# Antibody Fv mutations at the interface with a DUF86 domain-containing protein

A helical tryptophan, accompanied by a phenylalanine and several acidic side chains, distinguishes the site that this antibody Fv addresses on a DUF86 domain-containing protein. All structures here are generated by a model, and all effects on binding are predicted by scoring those structures, not measured.

Target sequence: MRKDPQTLLKHIKESIEWVESYVAGLSFEDFFRSQEKQDAVSKRLEIIGEAVKNLPQEIRDAHTEIPWKEITGMRDRLIHEYFSIDAELVWDTIGSDMTKLKKWVVEFLNKKE

Starting Fv: VH: EVQLVESGGGLVQPGGSLRLSCAASGLDVEYYPMRWVRQAPGKGLEWVSLIDNKGSTVYADSVKGRFIISRHNSKNILYLQMNSLRAEDTAVYFCARLDFDSNDYVWGQGTAVTVSA VL: DIQLTQSPSFLSASVGDRVTITCRASQGIDNGLAWYQQKPGRAPKLLIYAASSLQSGVPSRFSGSGSGTVFTLTISSLQPEDFATYYCQQFYSVKWTFGQGTKLEIK

In silico complex, binder last:
């Protein structure tokens, strides 16, 4: 089953880029007011968290500067959207964890070139 | 572990200015919305201002035009520049930030500002 | 702005009592309400978020209910450490507002 890590990392990068496009030009206040944007980003974050879980453990163990636990836990944290969504927690994930993950993914992919 | 430490409070006359600082450790202020909240003696809490990670700011009507929230990312410090101070600005001022792991706000100990003739 | 009004403003009670505090919002705020406990000289401590969700590490004697405009904090069996001031806070808007507080004192 195991996918090529390169292919998986490219999918993660693309998903982060979708998140970035959803919030492009928005302040936190704008995002907070937009259920549509909150829902779109939350869905992408679930997909990203699941994709990161599928990365080989040895890659994650070798790069402890990345908050892997927080990233893989995004899906569980976001499951509360049935009753309410915490827009600030979603926004914080974009600004911190996704920024760090994207930088790392881009650097990792470039080293293979 | 996240810690927030406020400083810069003191006694000032009406019309004066102060700059409050909030030194952060355990997080980088550049990635998160950050807030100032105050509490006047014997009174409830009042939100003052927010700065988001993109630099957009929001202010309570009571301070708009007089207070300026800002940050210095490399020093990891949040600021509140308070100008044209009034007696009603007398309060303990806290900085606050939502902590992902605890789903709760981390607060500092506060810094006291007294505006008195 | 969204105004929050707490009742009562002051409450005297004994250890073991059931205590109820109400928060009313000036407009509908869905479940966008939190409850805080504050003791003198301390920062506020979150008890309940999203109207009814118990914060980790908070004793189960605390519970929250309500939605829309009326919200309730209940302490089912008051303990000595529960004597404090309680605030509701709305986070429906980025411009937070707080209730005026309910001071809970030992009888």
């Amino acid at each position: 089953m195991r996918k090529d890590p390169q292919t998986l990392l490219k999918h993660i990068k693309e998903s982060i880029e979708w998140v970035e496009s959803y919030v492009a030009g928005l302040s936190f206040e704008d995002f907070f007011r937009s259920q549509e944007k909150q829902d779109a980003v939350s869905k992408r974050l679930e997909i990203i968290g699941e994709a990161v879980k599928n990365l080989p453990q040895e890659i994650r163990d070798a790069h402890t500067e990345i908050p892997w636990k927080e990233i893989t836990g995004m899906r569980d944290r976001l499951i509360h959207e049935y009753f309410s969504i915490d827009a600030e927690l979603v926004w914080d994930t974009i600004g911190s964890d996704m920024t760090k993950l994207k930088k790392w993914v881009v650097e990792f992919l470039n080293k293979k070139e | 572990e996240v810690q927030l430490v406020e400083s810069g409070g003191g006694l000032v006359q009406p019309g004066g200015s102060l700059r409050l600082s909030c030194a952060a450790s355990g997080l980088d202020v550049e990635y998160y919305p950050m807030r100032w909240v105050r509490q006047a003696p014997g009174k409830g809490l009042e939100w003052v201002s927010l700065i988001d990670n993109k630099g957009s700011t929001v202010y309570a009507d009571s301070v708009k035009g007089r207070f300026i929230i800002s940050r210095h990312n490399s020093k990891n410090i949040l600021y509140l520049q308070m100008n044209s101070l009034r007696a009603e600005d007398t309060a303990v001022y806290f900085c606050a930030r939502l902590d992902f792991d605890s789903n709760d706000y981390v607060w500092g100990q506060g810094t006291a500002v007294t505006v008195s003739a | 702005d969204i105004q929050l009004t707490q009742s009562p403003s002051f409450l005297s009670a004994s250890v073991g009592d059931r205590v109820t505090i109400t928060c009313r919002a000036s407009q509908g705020i869905d479940n966008g309400l939190a409850w805080y406990q504050q003791k003198p000289g301390r920062a506020p401590k979150l008890l309940i978020y999203a109207a009814s969700s118990l914060q980790s590490g908070v004793p189960s004697r605390f519970s929250g209910s309500g939605s829309g405009t009326v919200f309730t904090l209940t302490i089912s069996s008051l303990q000595p450490e529960d004597f404090a001031t309680y605030y509701c806070q709305q986070f429906y808007s980025v411009k937070w507002t707080f209730g005026q507080g309910t001071k809970l004192e030992i009888k």

Numbering is sequential along each chain and follows no antibody scheme. Binder residues carry the prefix VH or VL, and residues without a prefix belong to the target. Each mutant is built on and compared with the incumbent, the best design up to that point.

In the starting model, the tryptophan, W91, meets VH P33, VH N53 and VH K54. The phenylalanine, F28, lies against VH P33, VH L50, VH D52 and VL V94. Nearby, E88 pairs with VH R35 and VH Y105, while CDR-H3 extends toward E70 and R77.

## The surface around F28, E88 and W91

The first mutant, VH P33G/VL N31Y, is expected to be a weaker binder than the starting design. In CDR-H1, the proline ring rests against F28 and W91, whereas glycine only grazes D92. In CDR-L1, the tyrosine trades a faint contact with F83 for an equally faint one with E81. VH F100 gains contact with E70. Loss of nonpolar surface beside the two aromatic rings is a plausible cause, although the mutations are not tested separately.

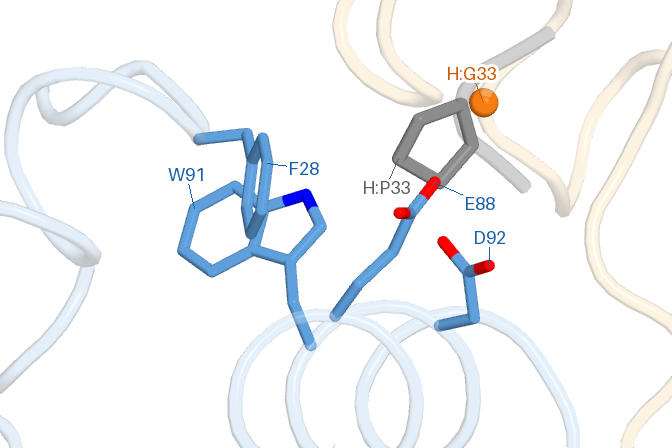
VH P33G is shown with target F28, E88, W91 and D92, with the old side chain in gray, the new one in orange and target residues in blue. Each close-up shows one of several predicted models, with close polar atoms joined by dashes; the text counts only contacts that most of the models share.

VH R35K is predicted to impair binding. Lysine retains the salt bridge to E88, and VH F100 again picks up E70, so no lost contact accounts for the result. Arginine's flat guanidinium group may engage the carboxylate with better geometry than lysine's amine does.

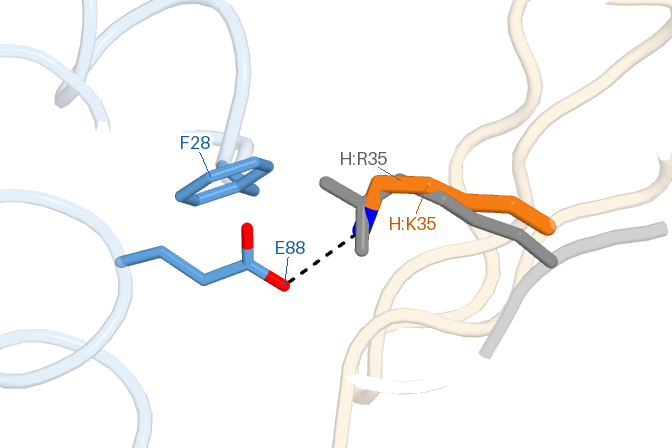
VH R35K is shown with target F28 and E88.

## The light-chain rim and the E70–R77 helix

With VL G32S, the ranking is essentially unchanged. The CDR-L1 glycine has no consistent partner on the target, and serine merely brushes S84. So marginal a contact apparently adds little, and the starting design remains the incumbent.

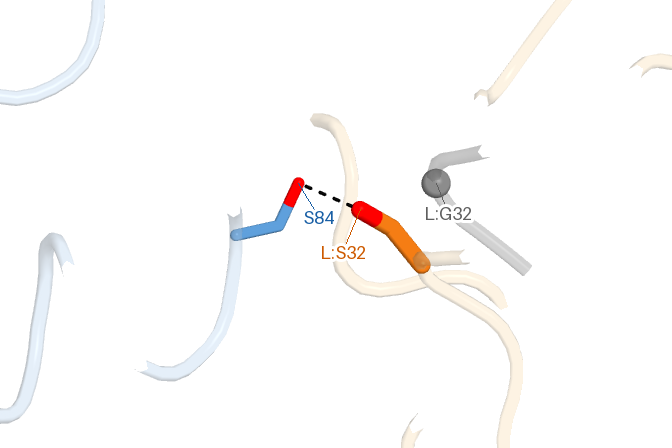
VL G32S is shown with target S84.

VL S93W is inferior by the score. This CDR-L3 serine makes only glancing contact with F32, while tryptophan settles against R33. An indole can stack favorably with arginine, but the new contact brings no net benefit here, perhaps because the bulky ring is hard to accommodate in the loop.

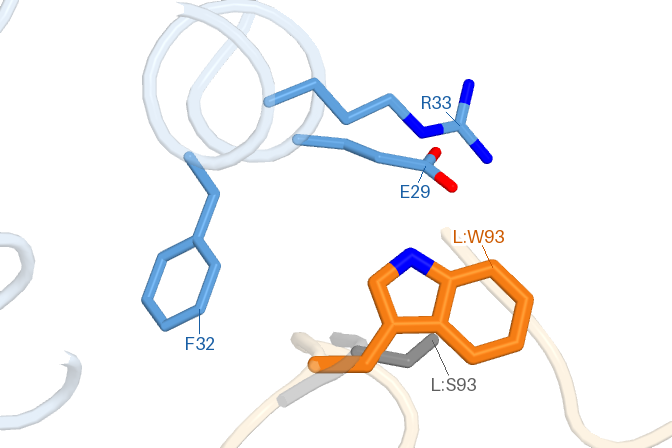
VL S93W is shown with target E29, F32 and R33.

VH D101F is predicted to improve binding and becomes the incumbent. The CDR-H3 aspartate holds its negative charge close to that of E70. Phenylalanine instead lies against E70 and R77, and VH Y105 adds close contact with E88. The gain probably reflects both relief of repulsion and the fit of an uncharged ring against the carbon-rich portions of these long side chains.

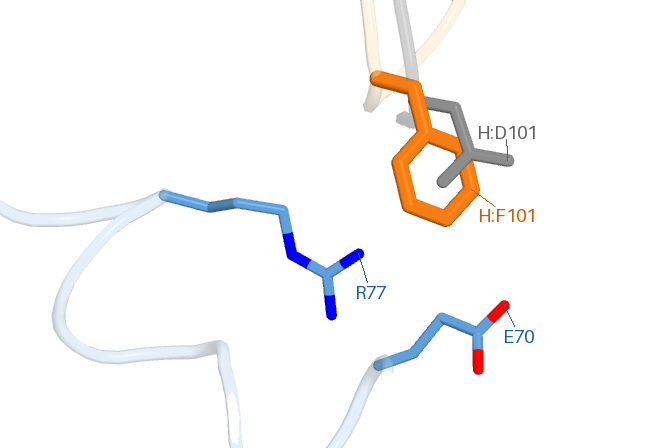
VH D101F is shown with target E70 and R77.

On this new background, VL S93P ranks far worse. Proline skims F32 just as serine does, so the contacts do not explain the drop. Its constrained backbone may disturb CDR-L3, where the adjacent VL V94 sits against F28, E29 and F32.

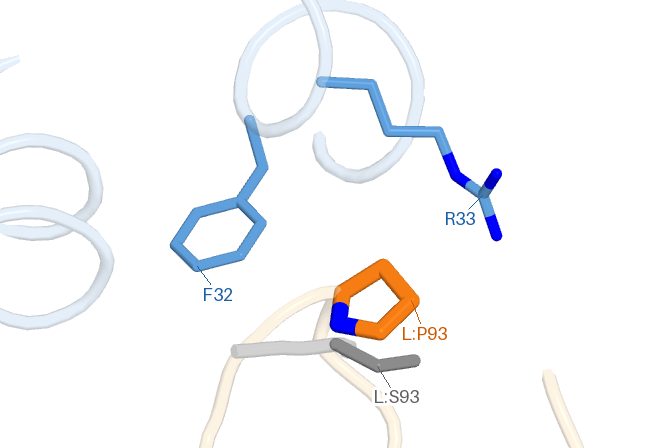
VL S93P is shown with target F32 and R33.

## Heavy-chain contacts with F28, E88 and D92

VH Y32I/D52A is expected to be a much weaker binder. In the incumbent, VH Y32 leans on D92, while VH D52 of CDR-H2 lies against F28 and hydrogen-bonds to its backbone. The mutant cannot be placed reliably on the target, so its contacts are unknown. Isoleucine lacks the broad ring and alanine lacks the hydrogen-bonding side chain, and either loss could matter.

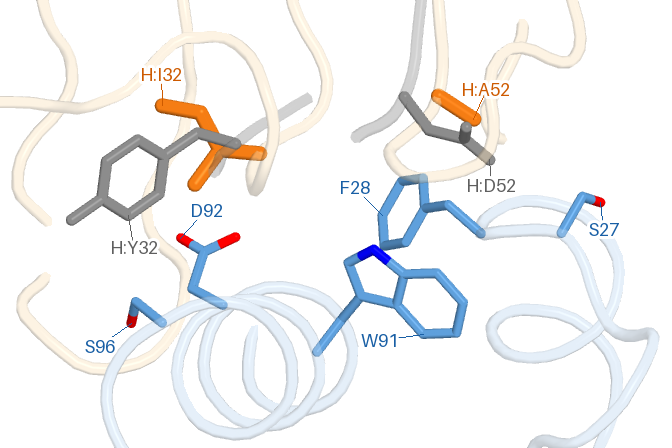
VH D52A and VH Y32I are shown with target S27, F28, W91, D92 and S96, with the mutant superimposed on the incumbent's pose.

For VH D52F/VL Y49N, the prediction is a severe impairment of binding. Again, the model finds no dependable binding mode. The framework residue VL Y49 has no persistent target contact in the incumbent, which directs suspicion toward VH D52. Phenylalanine, like alanine, cannot reproduce the aspartate's bond to the F28 backbone, but neither substitution is tested alone.

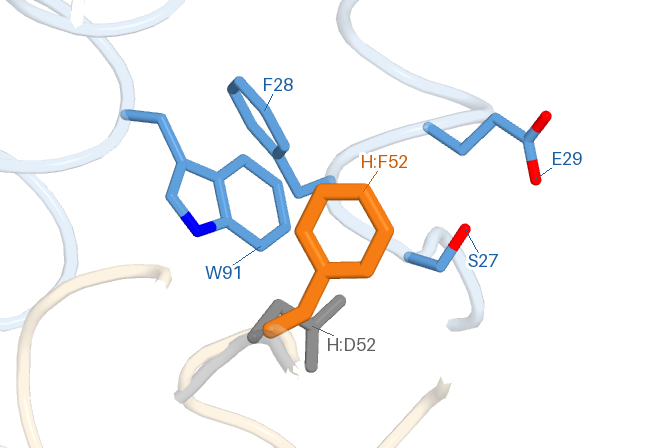
VH D52F is shown with target S27, F28, E29 and W91, with the mutant superimposed on the incumbent's pose.

VH Y32P/Y105K is markedly inferior by the score. It removes one tyrosine that contacts D92 and another, in CDR-H3, that both hydrogen-bonds to and lies against E88. The resulting pose is too uncertain to interpret. Lysine might seem a natural partner for E88, but that residue already pairs with VH R35, and proline may separately distort CDR-H1.

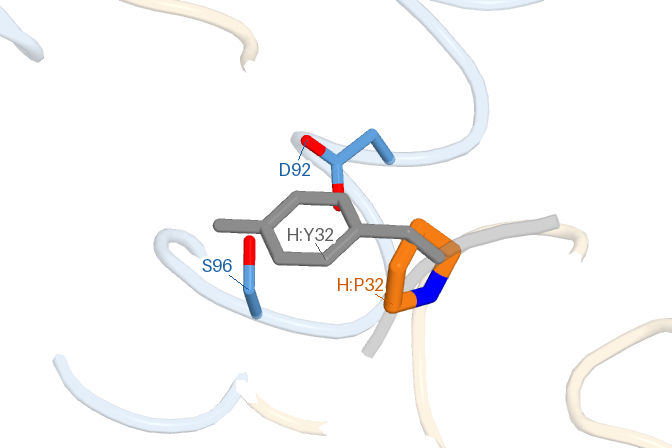
VH Y32P is shown with target D92 and S96.

The single mutation VH L98S ranks far below the incumbent. The CDR-H3 leucine nestles against E88 and L89, and with serine no trustworthy complex emerges. A small polar side chain probably leaves this nonpolar space unfilled, which suggests that the leucine helps seat the whole loop.

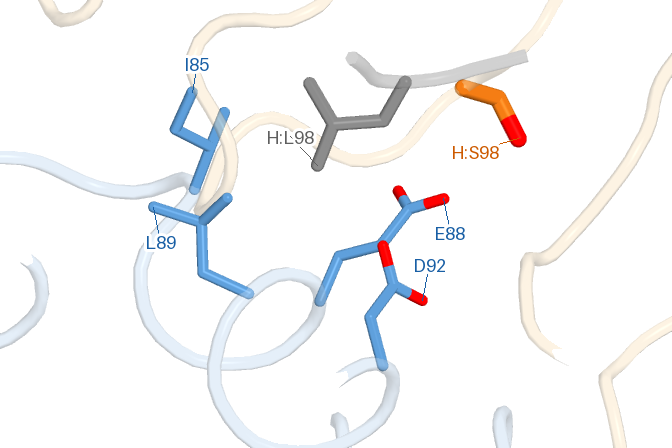
VH L98S is shown with target I85, E88, L89 and D92, with the mutant superimposed on the incumbent's pose.

## The S27 and F83–I85 loops and the neighboring helix

VH S56M/VL A50Q is predicted to impair binding substantially. In CDR-H2, methionine turns a slight contact with S27 into a fuller one. In CDR-L2, alanine fits against F83, whereas glutamine only grazes F83, S84 and I85. Replacing a snug methyl contact with a longer polar side chain may be the problem, though the methionine could also contribute.

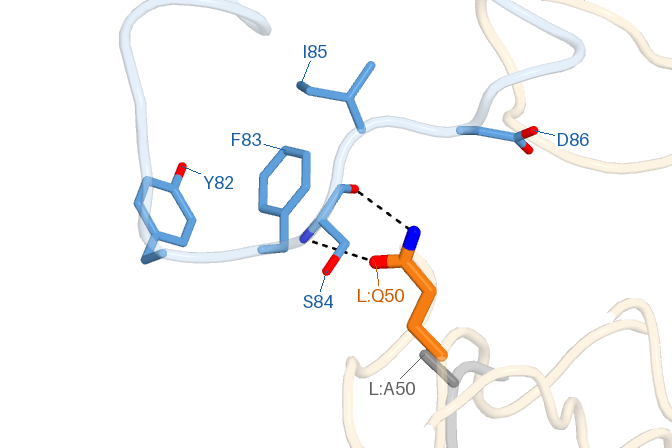
VL A50Q is shown with target Y82, F83, S84, I85 and D86.

VH L98F/VL S93T is expected to be a far weaker binder. Phenylalanine keeps E88 but contacts I85 in place of L89, and VH Y105 loses its close fit against E88. Threonine, like serine, only skims F32. Taken with VH L98S, this suggests that the space beside L89 needs a side chain of leucine's size and shape, although the accompanying mutation leaves some doubt.

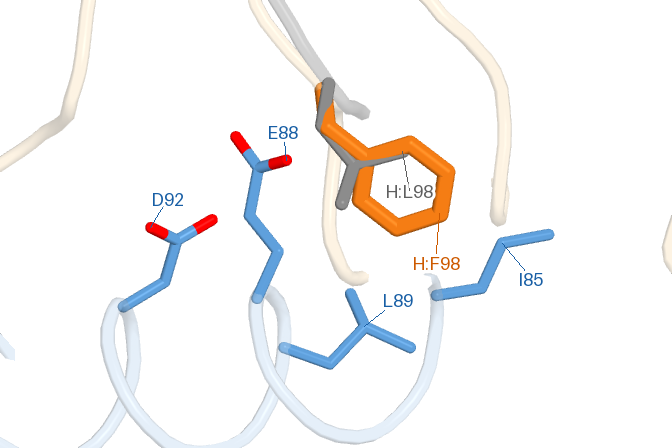
VH L98F is shown with target I85, E88, L89 and D92.

## Contacts along the W91 helix

VH P33V/VL S93T is superior by the score, and both mutations pass into the new incumbent. Valine keeps F28, exchanges proline's contact with W91 for one with E88, and forms a hydrogen bond from its own backbone to D92. VH F100 gains contacts with G73 and M74 and a hydrogen bond from its backbone to R77, while VH L50 loses F28.

The threonine's contact with F32 remains slight, so valine is the likelier contributor, though it is not isolated. Unlike proline, valine offers a backbone NH. Glycine offers one too, but the earlier VH P33G mutant suggests that a nonpolar side chain is also needed.

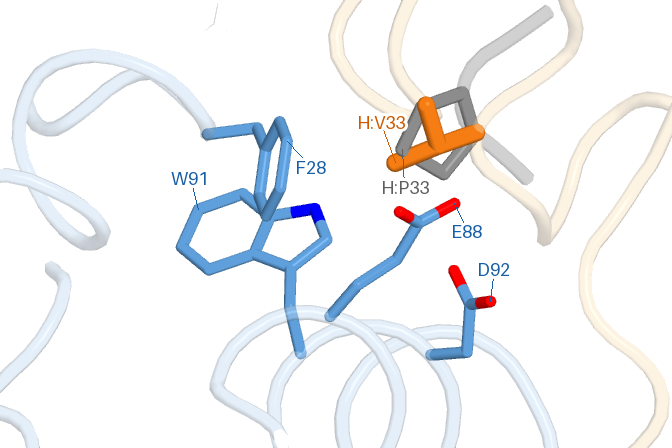
VH P33V is shown with target F28, E88, W91 and D92.

VH V29I/Y31H ranks better and takes over as the incumbent. Both mutations lie in CDR-H1. Neither valine nor isoleucine makes lasting contact with the target, and histidine covers G95 and S96 as tyrosine does. The contacts therefore offer no explanation. The smaller ring may suit this stretch of helix, or isoleucine may support the loop from within.

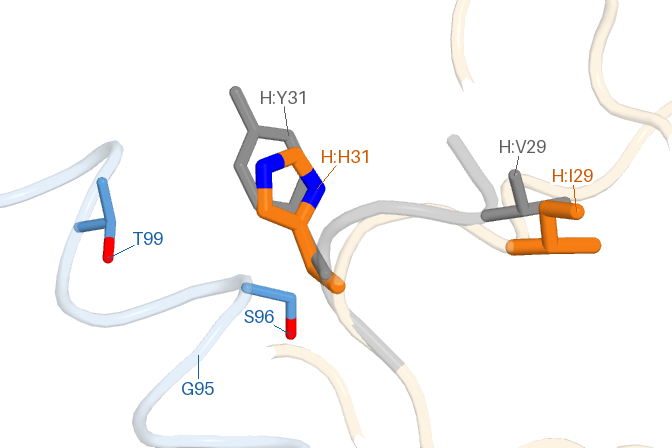
VH Y31H and VH V29I are shown with target G95, S96 and T99.

VH K54E/VL N31V is predicted to impair binding sharply. The CDR-H2 lysine hydrogen-bonds to the backbone of V23 and L26 while lying along W91, and glutamate retains only the W91 contact. The valine rests against Y82, replacing a faint contact with F83, and further contacts appear between VH N103 and R77 and between VL Y49 and I85. These additions do not compensate. A carboxylate cannot donate hydrogen bonds to backbone carbonyls, making VH K54E the more likely cause, though it is not tested alone.

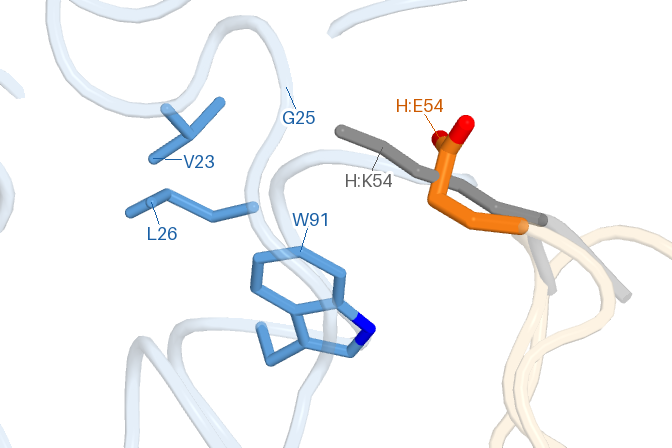
VH K54E is shown with target V23, G25, L26 and W91.

## The assembled interface

The best design overall carries VH V29I/Y31H/P33V/D101F and VL S93T. It ranks far better than the starting Fv, and its interface is predicted with confidence.

Final Fv: VH: EVQLVESGGGLVQPGGSLRLSCAASGLDIEHYVMRWVRQAPGKGLEWVSLIDNKGSTVYADSVKGRFIISRHNSKNILYLQMNSLRAEDTAVYFCARLDFFSNDYVWGQGTAVTVSA VL: DIQLTQSPSFLSASVGDRVTITCRASQGIDNGLAWYQQKPGRAPKLLIYAASSLQSGVPSRFSGSGSGTVFTLTISSLQPEDFATYYCQQFYTVKWTFGQGTKLEIK

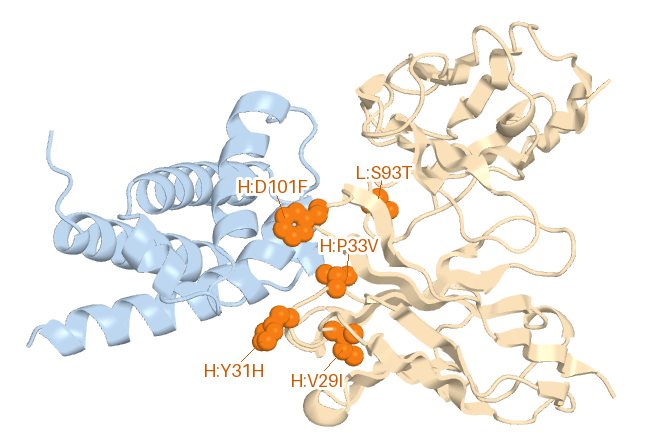
The final complex is shown with the target in pale blue, the Fv in pale orange and the side chains that differ from the start as orange spheres.

The predictions favor an interface carried mainly by VH. Around F28 and W91, they favor a compact nonpolar residue with a free backbone NH at VH 33, together with precise polar partners: VH D52 for the F28 backbone, VH N53 for W91, and VH K54 for the V23 and L26 backbone. E88 is best served by arginine at VH 35 and tyrosine at VH 105, with leucine at VH 98 reaching L89. Rings at VH 31 and VH 32 cover D92, G95 and S96, and phenylalanines at VH 100 and VH 101 cover the helix from K69 to R77. On the light chain, VL V94 supplies a nonpolar contact with F28 and F32, and small side chains appear to suit VL 50 and VL 93. Several of these preferences rest on paired mutations or on modeled contacts alone.

The predictions disfavor negative charge beside E70 or at VH 54, a smaller polar or larger aromatic residue at VH 98, and proline or tryptophan at VL 93. They also give no support to adding contacts at the rim at the expense of the backbone hydrogen bonds and close-fitting side chains at the center.